Mutating a minibinder against a PilZ domain-containing protein

The starting design is a 65-residue minibinder that lays its first helix along a helix and a neighbouring loop of its target, a PilZ domain-containing protein from Thermodesulfobacteriaceae. All structures and binding outcomes here are computed, and none has been measured.

Starting design: SEQLKSYLRQIAFKIYIIRKLFYEMKIDDAIAAGGGGDAIIADSKLQIKRAYRDYLYAVSEIAKL

Target: MGREAVRIDVVIPLEVTKLDPSEIENRIAHVVGDTSVFSYIPVKDTIDEALNSWLKLINAKLDYLINLMSREKEGFNKLPYKKVNLSEKGLRFISQEPFEINDFVEIKTVLDLYQPVGFYLYGKVVRCKPVEGKFEVAVEFVNLTKDIREKIGFFILQKEREIIREMREI

In silico complex, binder last:
């Protein structure tokens, strides 16, 4: 276990699709069913804190429902599981088809962050290497936001901690 | 009061989104079934419009608080 453990091997739902180069500049990494743009927090009033807490809870429950329905509608529940080497900077996977260096891609995946979260990620192919009749493809993420990078990092840390905990308890 | 109105507007919008998603999935299912779903599609489109109208009404009522 070292600093290079920023990368992990996981089995996760994954679909990687080539993008037309003209599309990439308008594509920004995001979560499925994200309503955070409507989560404006105004200057604090002298209003009943208990009522605000209940409304906040109701909002969170509605977000959960929206995320669940959106994942189903957008086909995330049907994505094939694939072995992936994942980091905050990119991912590597095995493909039946080749990719070209500098191809732009859309990545659909689901990461478990206390609940399943669907992600649209975008990247650029930096390596495509033949391996036993298939192709090892390495993709570097582009157009990440701070929030999405942090969510990926949190997932990686959670998986690392699970491995460490299991080793200590054995 | 502005914080309260903000949470209520968020709730109203999210209810609209849930209703929209529900009927959009009904439309998707009717299309995938291949035929005979025109009434379901038309009704579902109407219900999405009604969901948005109900949202706008809710926002207008929240503004009066």
């Amino acid at each position: 276990m070292g600093r290079e453990a920023v990368r992990i091997d996981v089995v996760i739902p994954l679909e990687v699709t080539k993008l037309d180069p003209s599309e990439i500049e308008n594509r920004i990494a995001h979560v499925v069913g994200d309503t955070s743009v409507f989560s404006y927090i105004p200057v604090k009033d002298t209003i009943d804190e208990a009522l605000n807490s209940w409304l906040k809870l109701i909002n969170a429950k509605l977000d959960y429902l929206i995320n669940l329905m959106s994942r189903e509608k957008e086909g995330f529940n049907k994505l094939p599981y694939k072995k992936v080497n994942l980091s905050e900077k990119g991912l590597r996977f095995i493909s039946q088809e080749p990719f070209e260096i500098n191809d732009f891609v859309e990545i659909k995946t689901v990461l478990d962050l206390y609940q399943p979260v669907g992600f649209y990620l975008y990247g650029k192919v930096v390596r495509c290497k033949p391996v036993e009749g298939k192709f090892e493809v390495a993709v570097e993420f582009v157009n990440l936001t701070k929030d999405i990078r942090e969510k990926i990092g949190f997932f990686i840390l959670q998986k690392e901690r699970e491995i460490i905990r299991e080793m200590r308890e054995i | 009061s502005e914080q309260l109105k903000s949470y209520l507007r968020q709730i109203a919008f999210k209810i609209y989104i849930i209703r929209k998603l529900f009927y959009e999935m009904k439309i998707d299912d009717a299309i995938a079934a291949g035929g005979g779903g025109d009434a379901i599609i038309a009704d579902s489109k109407l219900q999405i419009k009604r969901a948005y109208r109900d949202y706008l009404y809710a926002v207008s009522e929240i503004a009066k608080l």

The binder's N-terminal end meets the target loop around P42 and D45. Further along, binder I11, I17, I18 and L21 cover a hydrophobic strip running from target L55 to M69, while binder K14 and D28 form salt bridges with target D63 and K73, respectively. Each design mutates the parent, the best binder so far, and is compared with it.

1. What happens with I11H and K14H? The design comes out far behind in the prediction. In the parent, I11 rests against target L55, I58 and L62, and K14 hydrogen-bonds to target N59 and pairs with D63. The mutant has no reliable placement. Histidine, polar and mostly uncharged, probably does neither job well.

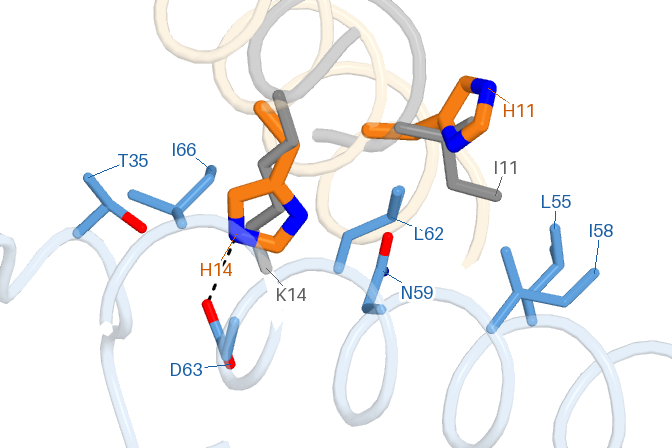
I11H and K14H near target L55, I58, N59, L62 and D63, with old side chains gray, new ones orange and target residues blue. Dashes in these pictures mark polar contacts in a single prediction; some don't hold up in repeat predictions, and the text doesn't count them.

2. How about S1R with I18H? This is a large predicted loss. Binder S1 only grazes the target, whereas I18 nestles among target L62, L65, I66 and M69. A polar ring in that greasy patch is the likelier culprit, though there is no dependable model to show it.

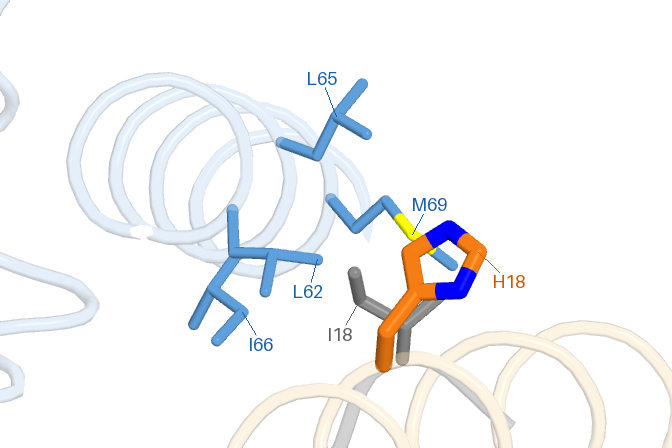
I18H among target L62, L65, I66 and M69.

3. What do E2K and M25F do? The result is expected to be a weaker binder. Binder position 2 loses its backbone hydrogen bond to target D45, while F25 keeps methionine's contacts with target M69 and K73 and adds E72. Either mutation could be responsible, and touching more residues is no guarantee of a gain.

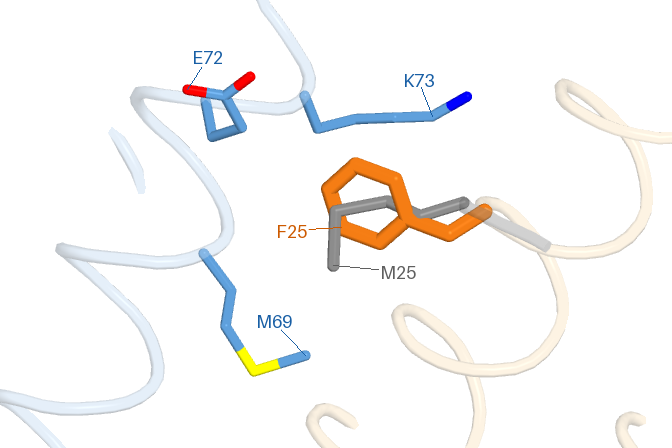
M25F beside target M69, E72 and K73.

4. Suppose we add two arginines, S1R and Q10R? The prediction puts this design far behind. The parent's Q10 lies against target S39, where a longer, charged side chain may fit poorly. The mutant's position is uncertain, however, and S1R could contribute.

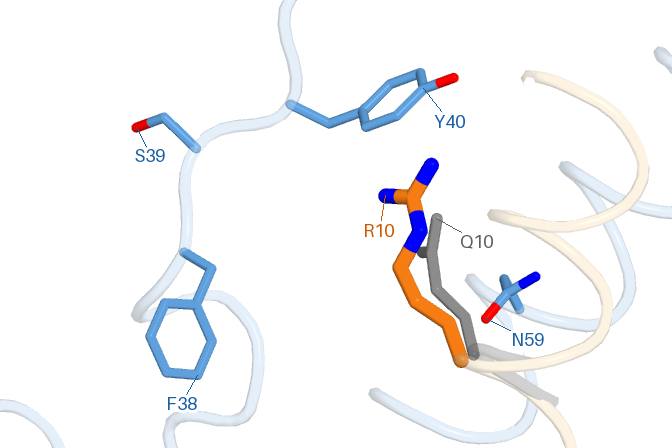
Q10R near target F38, S39, Y40 and N59.

5. Where do Y7N and I17E lead? They bring a predicted loss. In the parent, Y7 leans on target N52 and L55, and I17 on target I66. No trustworthy arrangement emerges for the mutant, plausibly because both mutations strip nonpolar surface from the binding face.

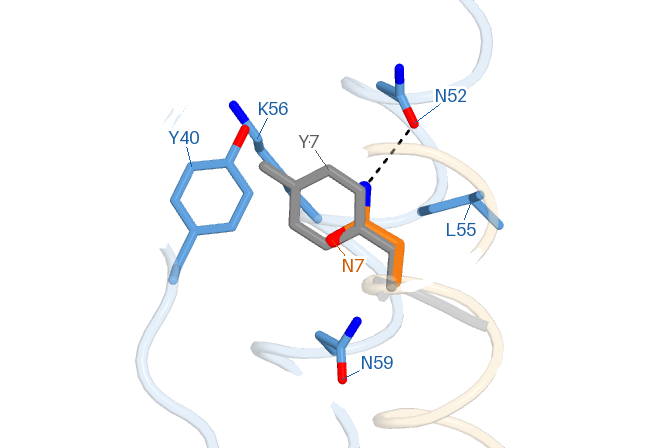
Y7N near target N52, L55, K56 and N59.

6. What if we shorten two side chains with L21A and M25G? We expect a much weaker binder. Both original residues cover target M69, and M25 also reaches target K73. The new contacts are uncertain, but alanine and glycine probably fall short of that surface, and glycine can loosen a helix.

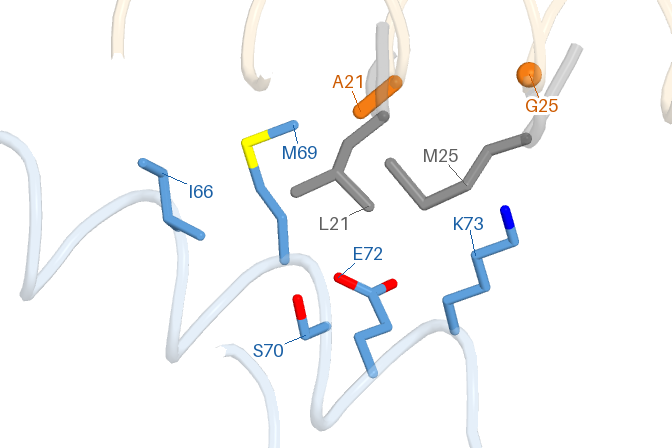
L21A and M25G opposite target I66, M69 and K73.

7. How does L21K fare alongside E24T? It falls far behind in the prediction. A charge replaces the leucine lying on target M69, and the glutamate beside target K73 disappears. Both could spoil the chemical match, although no clear docking is available to inspect.

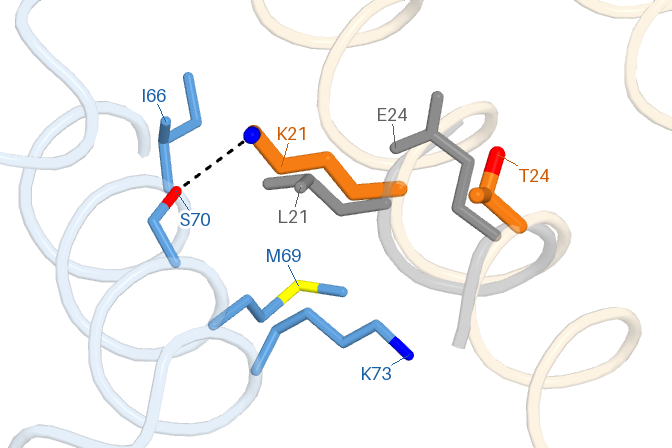
L21K and E24T near target M69, S70 and K73.

8. And S6T with L21Q? The predicted loss is large. The parent's S6 hydrogen-bonds to the backbone of target Y40 and its L21 touches target M69, but the mutant cannot be placed reliably. Alanine, lysine and glutamine at binder position 21 all accompany losses, suggesting a need for hydrophobic bulk, though none is tested alone.

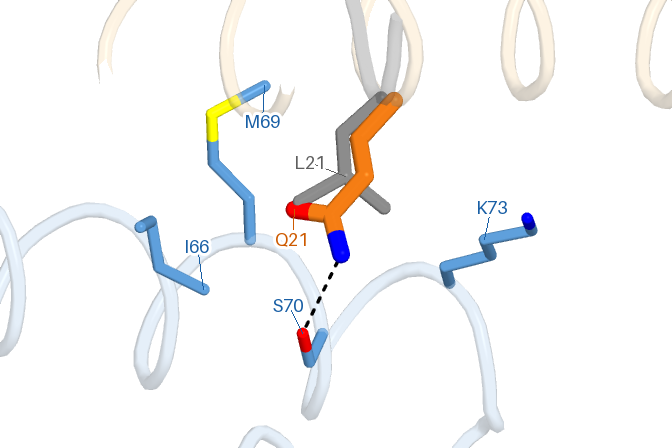
L21Q near target I66, M69, S70 and K73.

9. What comes of K14Y and F22M? This design is expected to be a far weaker binder. Binder F22 merely brushes target M69, so suspicion falls on position 14, where tyrosine cannot reproduce the salt bridge to target D63. How the mutant would sit is unresolved.

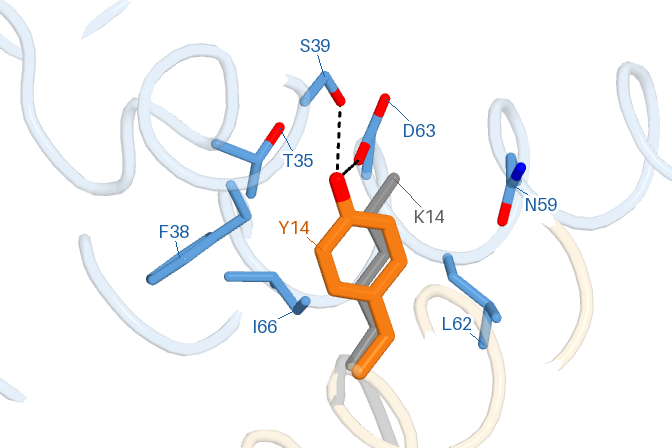
K14Y near target N59, L62, D63 and I66.

10. What about S6A with A33D? The design comes out ahead in the prediction and becomes the parent. Binder position 6 trades its hydrogen bond to target Y40 for packing against P42, a ring well suited to alanine's methyl group. Nearby, binder S1 and Q3 gain hydrogen bonds to the target loop's backbone, while Q3 and Y7 lose ones to target N52 and N59, respectively. This end may settle better against the loop, though D33, without lasting target contact, could help indirectly.

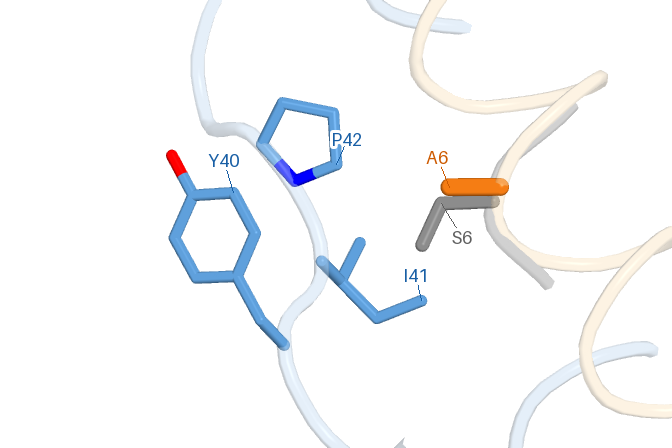
S6A beside target Y40, I41 and P42.

11. How do E2K and M25L compare with this parent? They come out about level in the prediction, and neither is kept. Binder K2 touches target P42 instead of D45, and some hydrogen bonds to the loop disappear. Binder L25 retains target E72 and K73 but releases M69. The effects may be small, or may cancel.

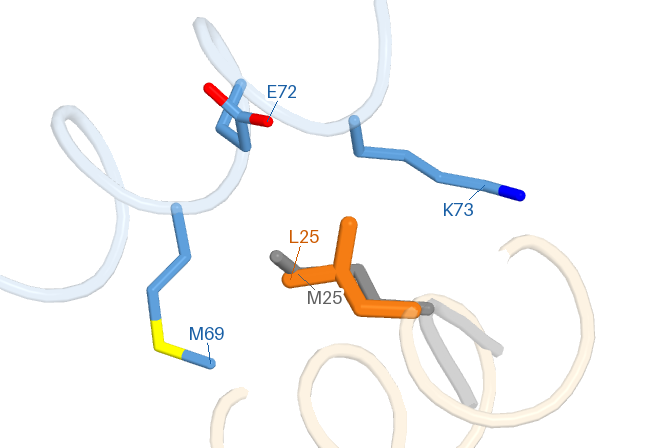
M25L beside target M69, E72 and K73.

12. What would you expect from F13Y and K64N? The answer is a large predicted loss. Binder Y13 meets target F38 as phenylalanine did, and position 64, on the binder's second helix, has no persistent target contact before or after. Binder S1, Y7 and Q10 lose some loop contacts, but these shifts hardly explain such a drop.

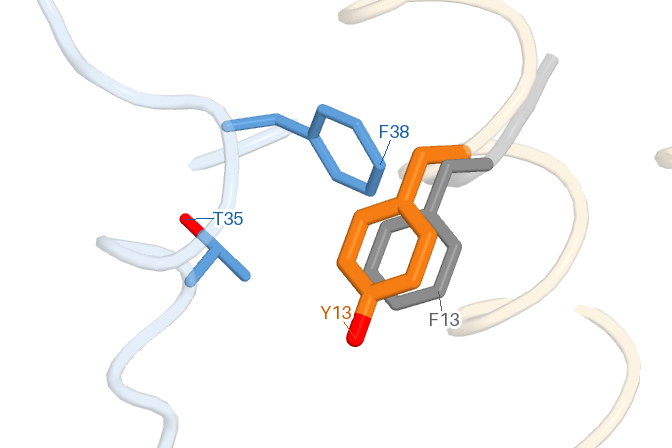
F13Y near target T35 and F38.

13. What happens near the N-terminus with E2H and Q3L? A weaker binder is predicted. The parent's Q3 hydrogen-bonds to the backbone of target P42 and I47, which a leucine side chain cannot do, and L3 lies against target N52 instead. Binder H2 also lets go of target D45. Together they appear to loosen the hold on the loop.

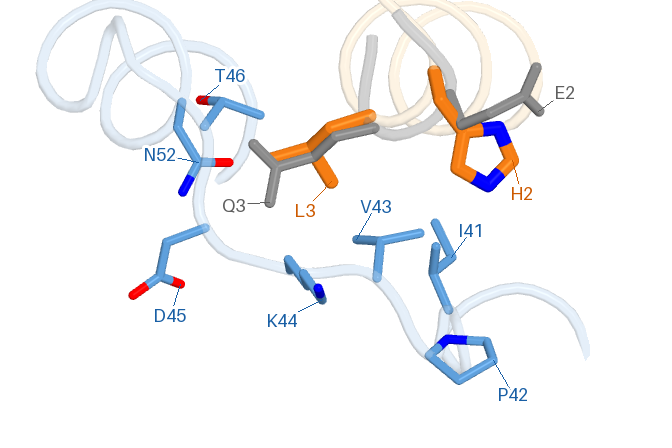
E2H and Q3L near target I41, P42, D45, T46 and N52.

14. Suppose the mutations are Y7F and I11N? The design lands far behind in the prediction. Binder F7 still packs against the target but loses tyrosine's hydrogen bond to target N52. Binder N11 keeps target L62 and loses I58, probably leaving an amide poorly satisfied in hydrophobic surroundings. Either change could be costly.

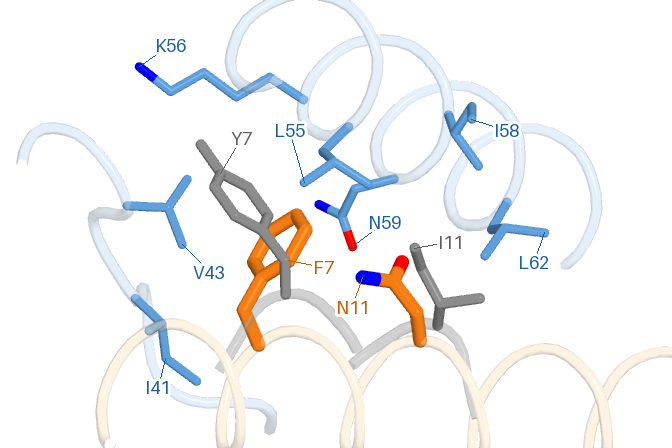
Y7F and I11N near target I41, L55, I58, N59 and L62.

15. What do the aromatic mutations K14F and L21Y bring? They bring a large predicted loss, with no convincing bound arrangement. Phenylalanine offers nothing to replace lysine's polar bonds with target N59 and D63, and tyrosine may fit poorly where leucine meets target I66 and M69.

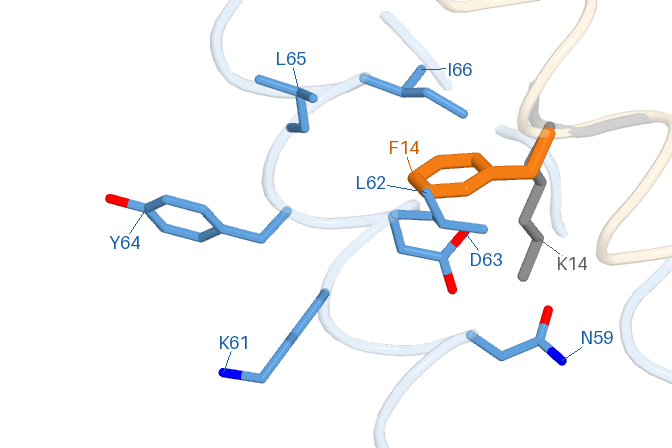
K14F, laid onto the parent's pose, near target N59, L62, D63 and I66.

16. And L4V with K14I? This is expected to be a much weaker binder, and its placement is uncertain. Binder L4 only skims the target. Isoleucine might mimic lysine's packing against target L62 and I66, but not its charge, a shortcoming largely shared by histidine, tyrosine and phenylalanine.

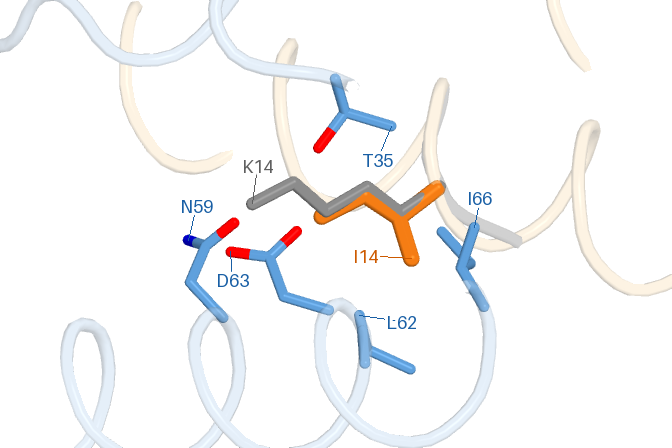
K14I, laid onto the parent's pose, near target N59, L62, D63 and I66.

17. What if F13Y is paired with F22K? This is a predicted gain, and both mutations enter the parent. Binder Y13 still touches target F38, and K22, like F22, scarcely reaches target M69, so the contacts offer little explanation. Lysine may suit an exposed position better. The contrast with design 12 warns us against judging F13Y apart from its partner.

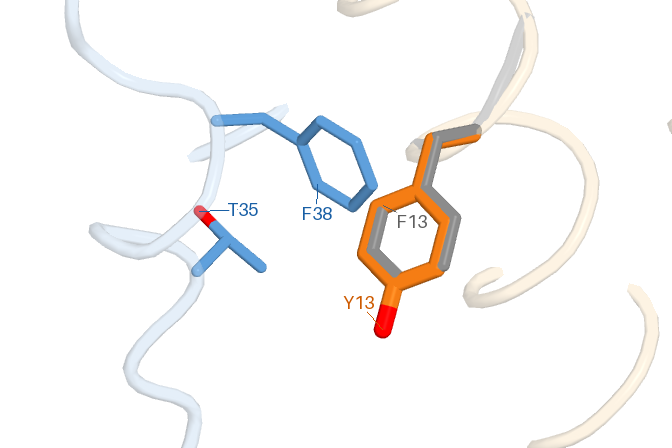
F13Y beside target T35 and F38.

18. How does M25L do with D54T? The design is expected to be a stronger binder and takes over as parent. Binder L25 keeps target E72 and K73 while leaving M69, and binder D28 gains packing against K73. Those shifts also occur in the level design 11, so either E2K masked a benefit there, or T54, on the binder's second helix without stable target contact, helps indirectly.

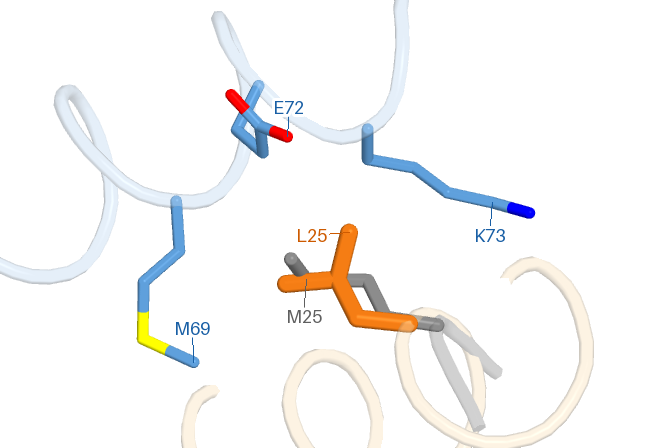
M25L near target M69, E72 and K73.

19. What follows from I18W and L25M? The design comes out far behind in the prediction, with no reliable fit to the target. Methionine at binder position 25 served in earlier parents, which points toward tryptophan. It is probably too bulky for isoleucine's place among target L62, L65, I66 and M69.

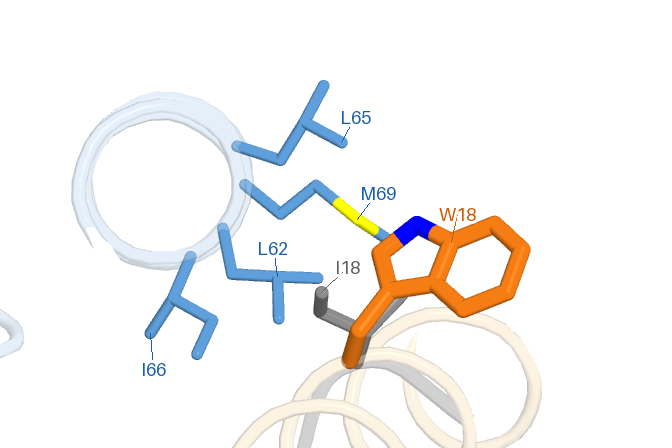
I18W among target L62, L65, I66 and M69.

The best overall is design 18, which carries S6A, F13Y, F22K, M25L, A33D and D54T. It comes out far ahead of the start in the prediction, and its interface is modelled with confidence.

Final design: SEQLKAYLRQIAYKIYIIRKLKYELKIDDAIADGGGGDAIIADSKLQIKRAYRTYLYAVSEIAKL

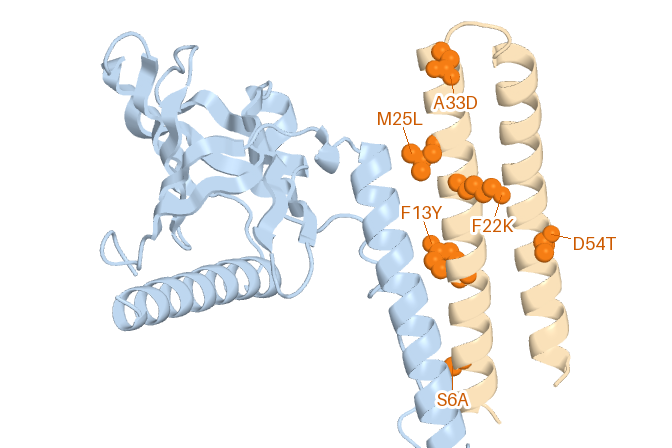
The final complex, with the target pale blue, the binder pale orange and side chains that differ from the start as orange spheres.

So what does this target want? The predictions favor a binder helix with medium-sized aliphatic side chains at I11, I17, I18 and L21, covering target I58, L62, L65, I66 and M69. Among them they favor K14, whose carbon chain can pack while its charged tip engages target N59 and D63.

At the loop end, they favor binder Q3 and Q10 hydrogen-bonding to the target backbone, a small A6 against target P42, Y7 bonding to target N52, and an aromatic residue at 13 against target F38. At the other end, binder E24, L25 and D28 surround target K73 with acidic and nonpolar groups.

The predictions disfavor polar residues in the binder's hydrophobic strip, loss of the charge at 14, large rings at 18 or 21, and shrinking 21 and 25 together. Because the mutations all come in pairs, each of these single-position preferences remains an inference.